A nanobody against a DUF3247 protein from Pseudoxanthomonas composti

The target was a DUF3247 family protein from Pseudoxanthomonas composti, or possibly one domain of it. The site lay mainly on its strands, with loop and helical residues at the margins. The binder was a 114-residue nanobody, numbered here sequentially, not by an antibody scheme. All structures and outcomes below were computed, not measured, and real binding may differ.

Target sequence: MTKVTNHTATDPASVEQLRALQLELDAEGKFEFHMRDQTVFKGTVVERPAVVLGVDGDGQEGFNGLVRVDAEDGQSRLIKLEDITRVVRLGSA

Starting nanobody: QVQLVESGGGLVQVGGSLRLSCVVSGSISGENIMGWYRQAPGKRREMVADISDRGYTDYAGSVKGRFTISRDNAKKTSYLQMNNVKPEDTGVYYCRLLSPLDYWGQGTQVTVSS

Co-folded model of the target and the binder:
Amino acid sequence: MTKVTNHTATDPASVEQLRALQLELDAEGKFEFHMRDQTVFKGTVVERPAVVLGVDGDGQEGFNGLVRVDAEDGQSRLIKLEDITRVVRLGSA
Amino acid sequence: QVQLVESGGGLVQVGGSLRLSCVVSGSISGENIMGWYRQAPGKRREMVADISDRGYTDYAGSVKGRFTISRDNAKKTSYLQMNNVKPEDTGVYYCRLLSPLDYWGQGTQVTVSS
């Protein structure tokens, strides 16, 4: 099955940063999320991020990912990895 | 094969309203975010609004209180209700489906005239 390549990150440094985020979030845990818009919130990750690493129609490699977060405010959020600048692990879930 | 088709763009007077629609053809499976982005000439494409499969919304600060995103999962459609439009809202509006496969529509022009 041919997949459409995502374009979230195409340069090597951005892909490496998003890959590092994927690895940090790959285990269950509580995290503090530092977002690109400079907001900060806490939440729990209980499922590994869903990710795609592929090639777009122009031959560019890309990385895209989504992570579901049970935020402290009780809302279930689905967050684009591209919107996260960094995370701080606070503990196990 | 997944395709996104925008409609509803056009000319609107300052302070007026316009509603954009995006219909997804093909299968949508799993967790996903539908969104609206816009691009003015000479500027980067920017996020306007997102809505998750479970209905959680997020907005760019410049449109909060004026624009509302919604979705109808049965029709595989997202809507962007644009109220109290300003000249700075002029641009091409693109619908996006992220699942995490990334799909984009062709864009629809919105022009705000005084």

The target's strands offered hydrophobic V51, V52, L53, L66 and L78 alongside basic R68 and K80, with acidic E47, E82 and D83 nearby. At the outset, the binder's CDR3 covered target V52 and L66, while CDR1 and CDR2 met R68 and K80. Every swap was made in the binder, and each round was compared with the reference, the best design so far.

Round 1. D53Y and Y56S, both in CDR2, gave a large predicted loss. D53 had formed a salt bridge with target R68, and Y56 had lain against target Q75 and R77, hydrogen bonding to the latter. The variant could not be placed reliably, plausibly because it gave up a charge pair and an aromatic surface together.

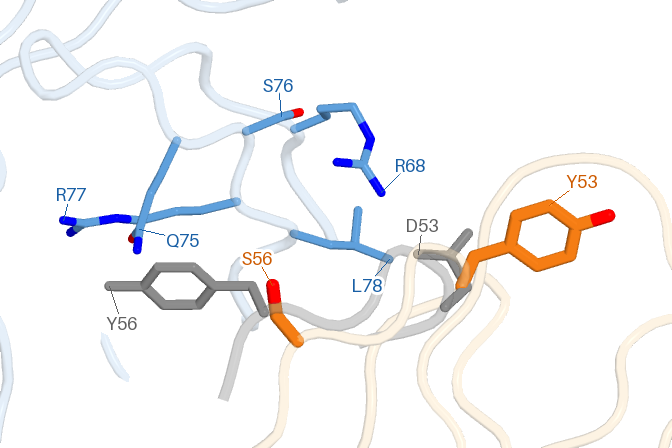
D53Y and Y56S near target R68, Q75 and R77, with old side chains gray, new ones orange and target residues blue. In every panel, a dashed line is a polar contact in that particular model; only those that persist from model to model count as bonds in the text.

Round 2. R96H and D102S in CDR3 were predicted to destabilize the complex. R96 had paired with target E82, despite lying near the like charge of target K80; the shorter, mostly neutral histidine held no consistent contact. Position 102 only grazed the target before and after, which made the missing salt bridge the likelier cause.

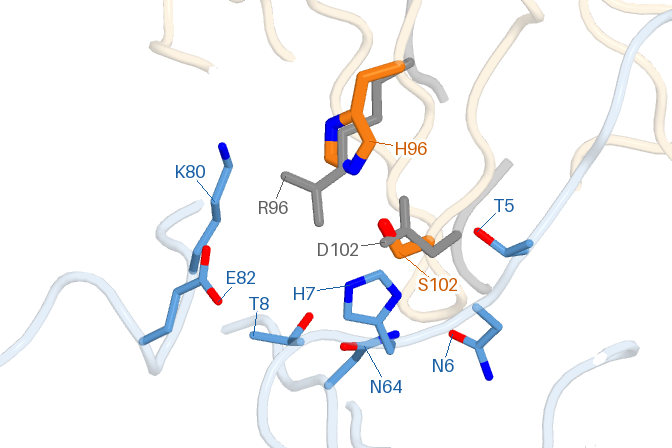
R96H and D102S with target H7, N64, K80 and E82.

Round 3. Combining Y56R, R96G and L101P brought a large predicted loss, with no dependable binding mode. Y56 had engaged target R77, R96 target E82, and L101 target V52. An arginine beside target R77 could be repelled, and glycine and proline could both reshape CDR3, but these effects were not separable.

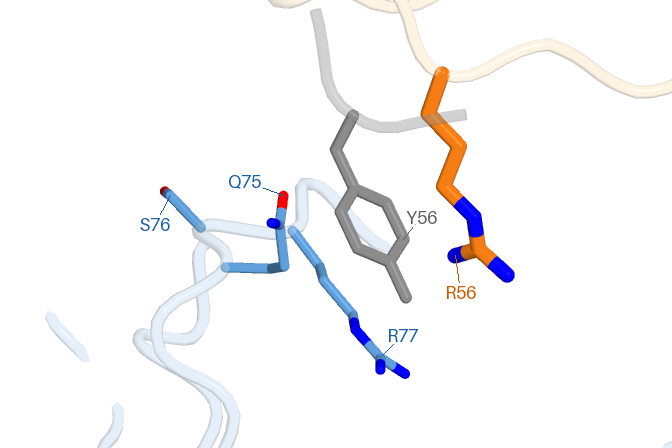
Y56R beside target Q75, S76 and R77.

Round 4. E31K in CDR1 and L98V in CDR3 produced a predicted gain and became the reference. E31 had bridged to target R68 but sat close to acidic target E47. Lysine turned that likely repulsion into a salt bridge while still resting against target R68 and L78. The smaller V98 stayed on target L66 and drew back from N64, and binder P100 added contact with target G65. The charge reversal offered the clearer explanation, though it was not tested alone.

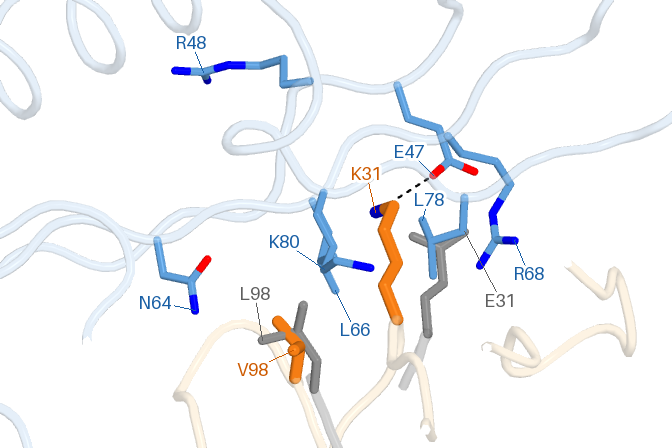
E31K and L98V among target E47, N64, L66, R68 and L78.

Round 5. D53R with P100R was predicted to destabilize the complex strongly, and no convincing pose emerged. D53R put a positive charge where aspartate had paired with target R68. P100 had nestled against target A50, V51, V52, G65 and L66, its backbone hydrogen bonding to target N64. That largely nonpolar patch probably suited a long, charged side chain poorly.

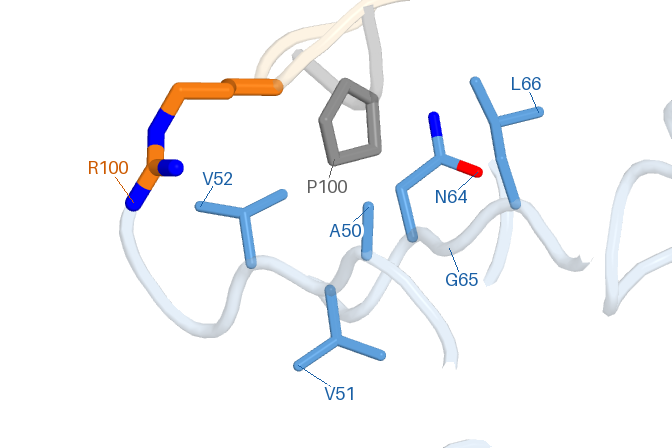
P100R, laid onto the earlier design's pose, with target V51, V52, N64 and L66.

Round 6. Y56E and P100S were predicted to stabilize the complex, and both were carried forward. E56 traded the tyrosine's contacts with target Q75 and R77 for a salt bridge to target R68 and a hydrogen bond to S76. S100 gave up the proline's packing but formed a backbone-to-backbone hydrogen bond with target L53. Binder L101 moved from target V52 to L53, V98 picked up target V52, and K31 left target R68. Serine, with a backbone NH and more freedom than proline, may have let CDR3 settle along this strand, though either swap could have supplied the gain.

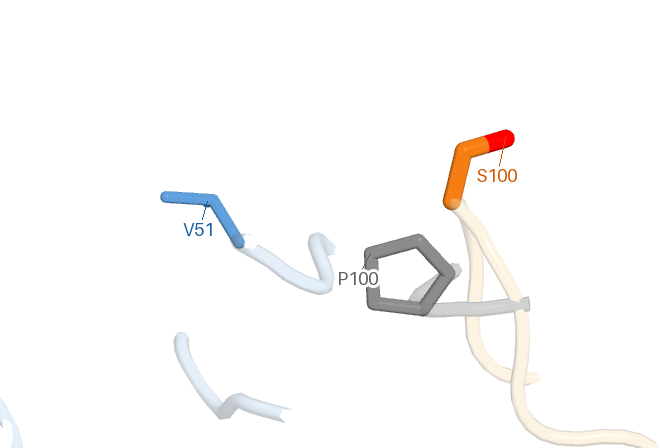
P100S near target V51, with the old binder laid onto the new pose.

Round 7. V98L and D102E left predicted stability essentially unchanged, and the reference stood. Leucine kept target L66 and K80 but lost V52. E102 retained the backbone hydrogen bond that D102 made with target L53, no longer sat close to target E82, and hydrogen bonded to target T8. Binder K31 also reached the backbone of target R48. Either both conservative swaps were tolerated or their effects cancelled.

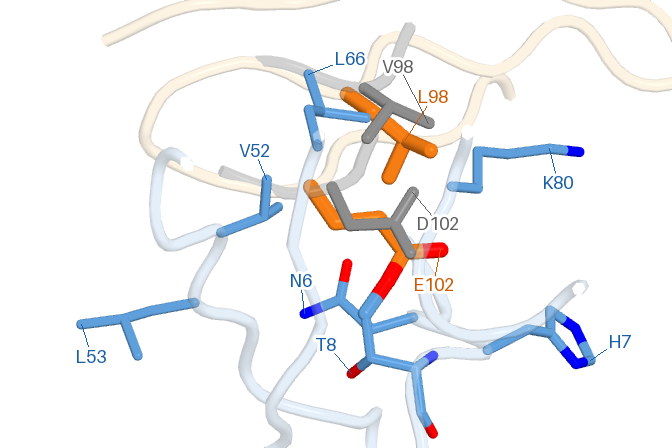
V98L and D102E with target T8, V52, L53, L66 and K80.

Round 8. A large predicted loss followed I33G in CDR1 and Y103N in CDR3, leaving the binder's placement uncertain. I33 had covered target L66 and L78, whereas Y103 had merely brushed target K3. Stripping the side chain from that hydrophobic contact seemed the more damaging change.

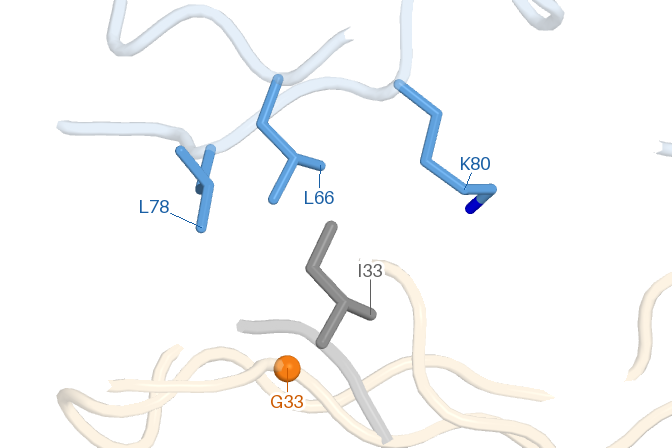
I33G, laid onto the earlier design's pose, opposite target L66, L78 and K80.

Round 9. D53Q, S99Q and S100T together were predicted to destabilize the complex substantially. Neutral Q53 lost the salt bridge to target R68, and Q99 made no lasting contact where serine had skimmed target V51, V52 and L66. T100 lacked the backbone bond to target L53, while binder V98 and L101 let go of target V52 and L53, respectively. The added bulk may have lifted CDR3 off the strand.

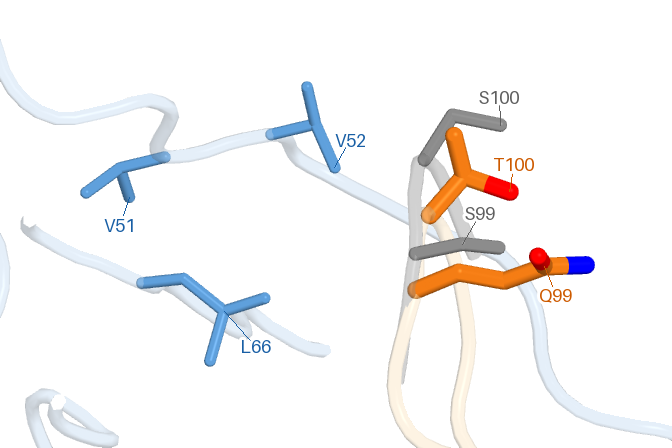
S99Q and S100T beside target V51, V52 and L66.

Round 10. The CDR3 pair V98I and S99I gave a large predicted loss and no trustworthy pose. V98 had fitted against target V52, L66 and K80, with S99 at the edge of the same patch. Since leucine had been accommodated at 98 in round 7, suspicion fell more on the enlargement at 99, although isoleucine's different branching could also have mattered.

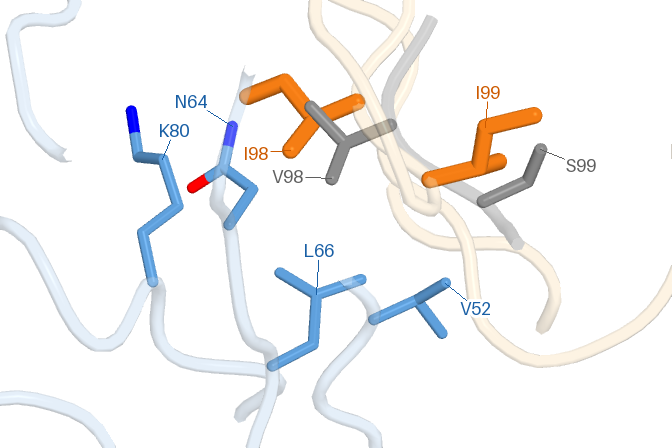
V98I and S99I with target V52, N64, L66 and K80.

Round 11. With S100W and L101W, the predicted loss was large. W101 spread from target L53 onto G54 and V55, and binder E56 gained contact with target R77. However, W100 only skimmed the strand, without serine's backbone bond to target L53, and binder V98 lost target K80. The extra hydrophobic surface apparently could not make up for a disturbed fit.

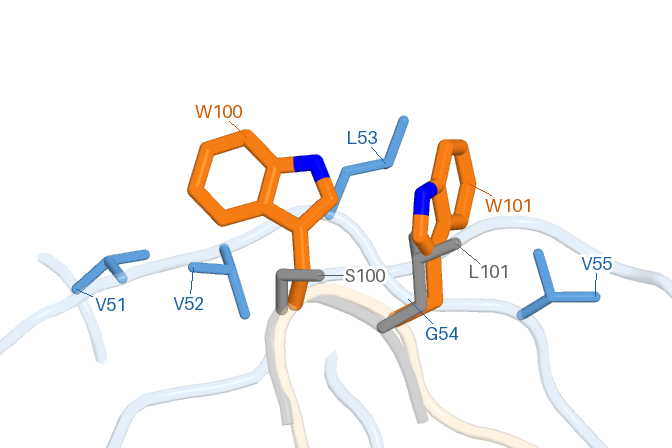
S100W and L101W along target V51 to V55.

Round 12. R54A in CDR2 and D102S in CDR3 were predicted to destabilize the complex markedly. R54 had leaned on target R68 despite their like charges; alanine made no stable contact. The binder shifted, losing the backbone bonds from positions 100 and 102 to target L53, the D53 bridge to target R68 and the V98 contact with target V52. Binder E56 gained a hydrogen bond to the target L78 backbone. Serine has the same backbone groups as aspartate, so any effect of D102S on the pairing was presumably indirect.

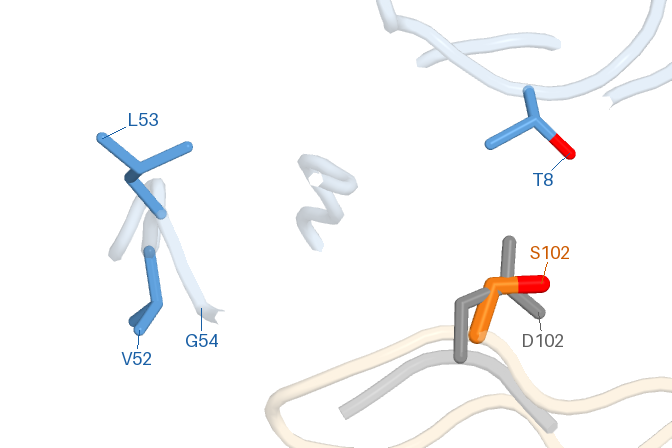
D102S near target T8, V52, L53 and G54.

Round 13. R54Q, L101Y and Y103D yielded a predicted gain, and this variant became the reference. Q54 made only glancing contact with target R68 but removed the opposing positive charge. Y101 lay against target L53, as leucine had, and D103 had no persistent partner where tyrosine had brushed target K3. Relief of repulsion and a broader side chain over target L53 were both plausible contributors, but neither was isolated.

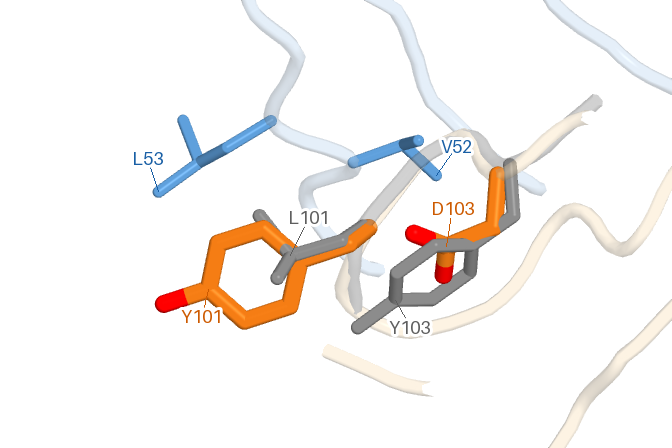
L101Y and Y103D with target V52 and L53.

Round 14. E56W, R96Y and S99Q led to a large predicted loss, with no well-defined complex. The aromatic residues removed the salt bridges from E56 to target R68 and from R96 to target E82; R96 had also rested against target H7. Glutamine again enlarged position 99, beside target V51, V52 and L66. Any of these could have contributed.

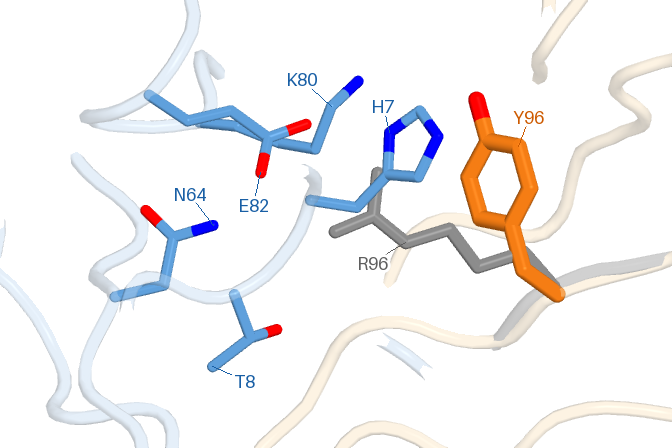
R96Y, laid onto the earlier design's pose, near target H7, K80 and E82.

Round 15. S99L and S100V were predicted to destabilize the complex severely, and the binder found no reliable position. S99 had only lightly touched target V51, V52 and L66, while S100 had paired with the target L53 backbone. Although the neighbouring surface was hydrophobic, this stretch of CDR3 seemed to need compact residues more than greasy ones.

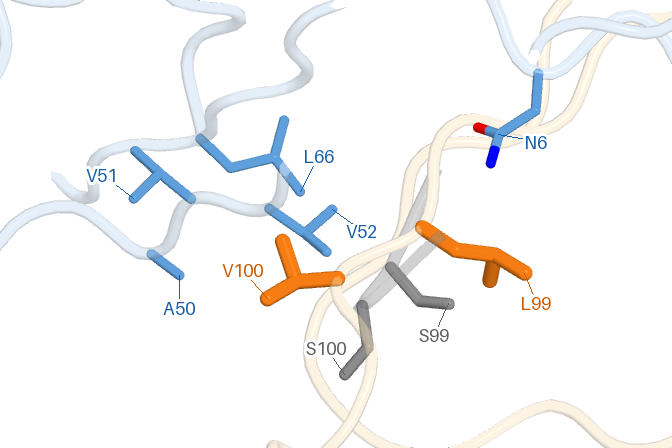
S99L and S100V with target V51, V52 and L66.

Round 16. Pairing S99R with D102E gave a large predicted loss and an unresolved pose. D102 had hydrogen bonded to target T8 and to the L53 backbone. Glutamate had made those same bonds in round 7, on an earlier reference, so the arginine beside hydrophobic target V52 and L66 was the stronger suspect.

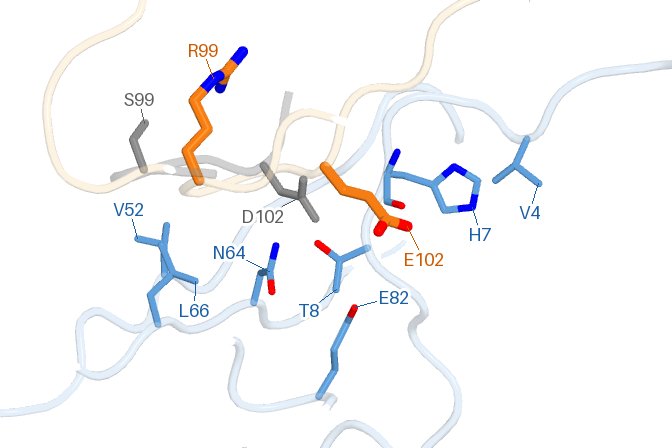
S99R and D102E near target T8, V52, L66 and E82.

Round 17. D50G, E56R and R96L were predicted to destabilize the complex heavily, leaving no credible placement. D50 had formed a salt bridge with target K80, E56 with target R68, and R96 with target E82. The swaps removed each of these pairings and put a positive charge where it could repel target R68, which together probably explained the result.

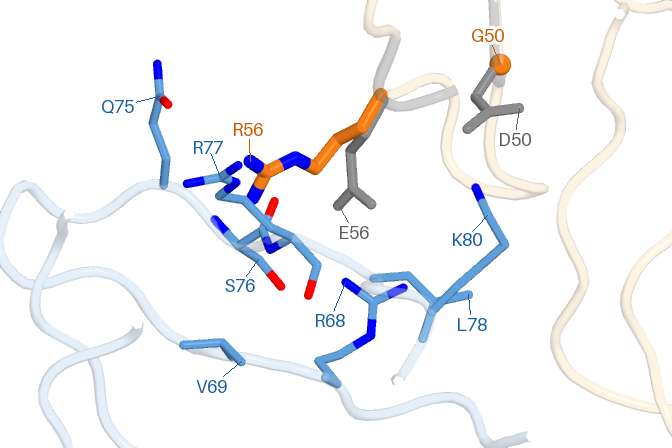
D50G and E56R, laid onto the earlier design's pose, with target R68, R77, L78 and K80.

The best design overall came from round 13 and carried E31K, R54Q, Y56E, L98V, P100S, L101Y and Y103D. It was a large predicted gain over the start, with a confidently modelled interface.

Final nanobody: QVQLVESGGGLVQVGGSLRLSCVVSGSISGKNIMGWYRQAPGKRREMVADISDQGETDYAGSVKGRFTISRDNAKKTSYLQMNNVKPEDTGVYYCRLVSSYDDWGQGTQVTVSS

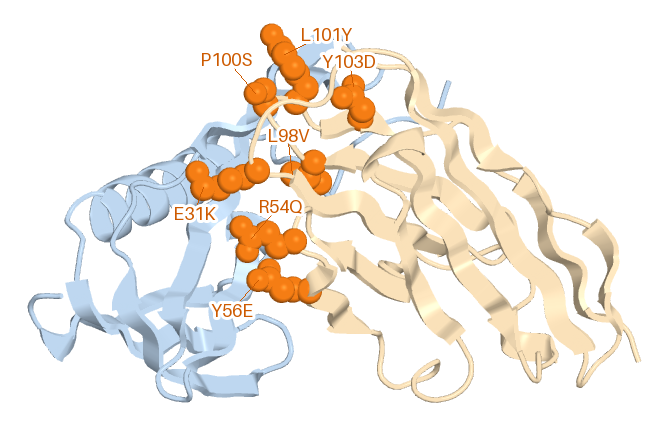
The final complex, with the target pale blue, the binder pale orange and side chains that differ from the start as orange spheres.

Because swaps always came in groups, the preference at any single position remained an inference. The predictions favored matched charges around a hydrophobic center: binder K31 opposite target E47, D50 opposite target K80, E56 opposite target R68, and R96 opposite target E82. Aspartate at binder 53 also seemed worth keeping, since every variant replacing it did much worse, although its bridge to target R68 was not among the final contacts. Neutral glutamine suited binder 54.

In the center, the predictions favored binder I33 over target L66 and L78, and valine or leucine at 98 over target L66. Along the target's L53 strand, they favored serines at binder 99 and 100, tyrosine or leucine at 101, and an acidic residue at 102, with the backbones of 100 and 102 bonding to target L53. They argued against bulkier replacements for either serine, adding positive charge near target R68, stripping the side chain from binder 33, and giving up the arginine at binder 96.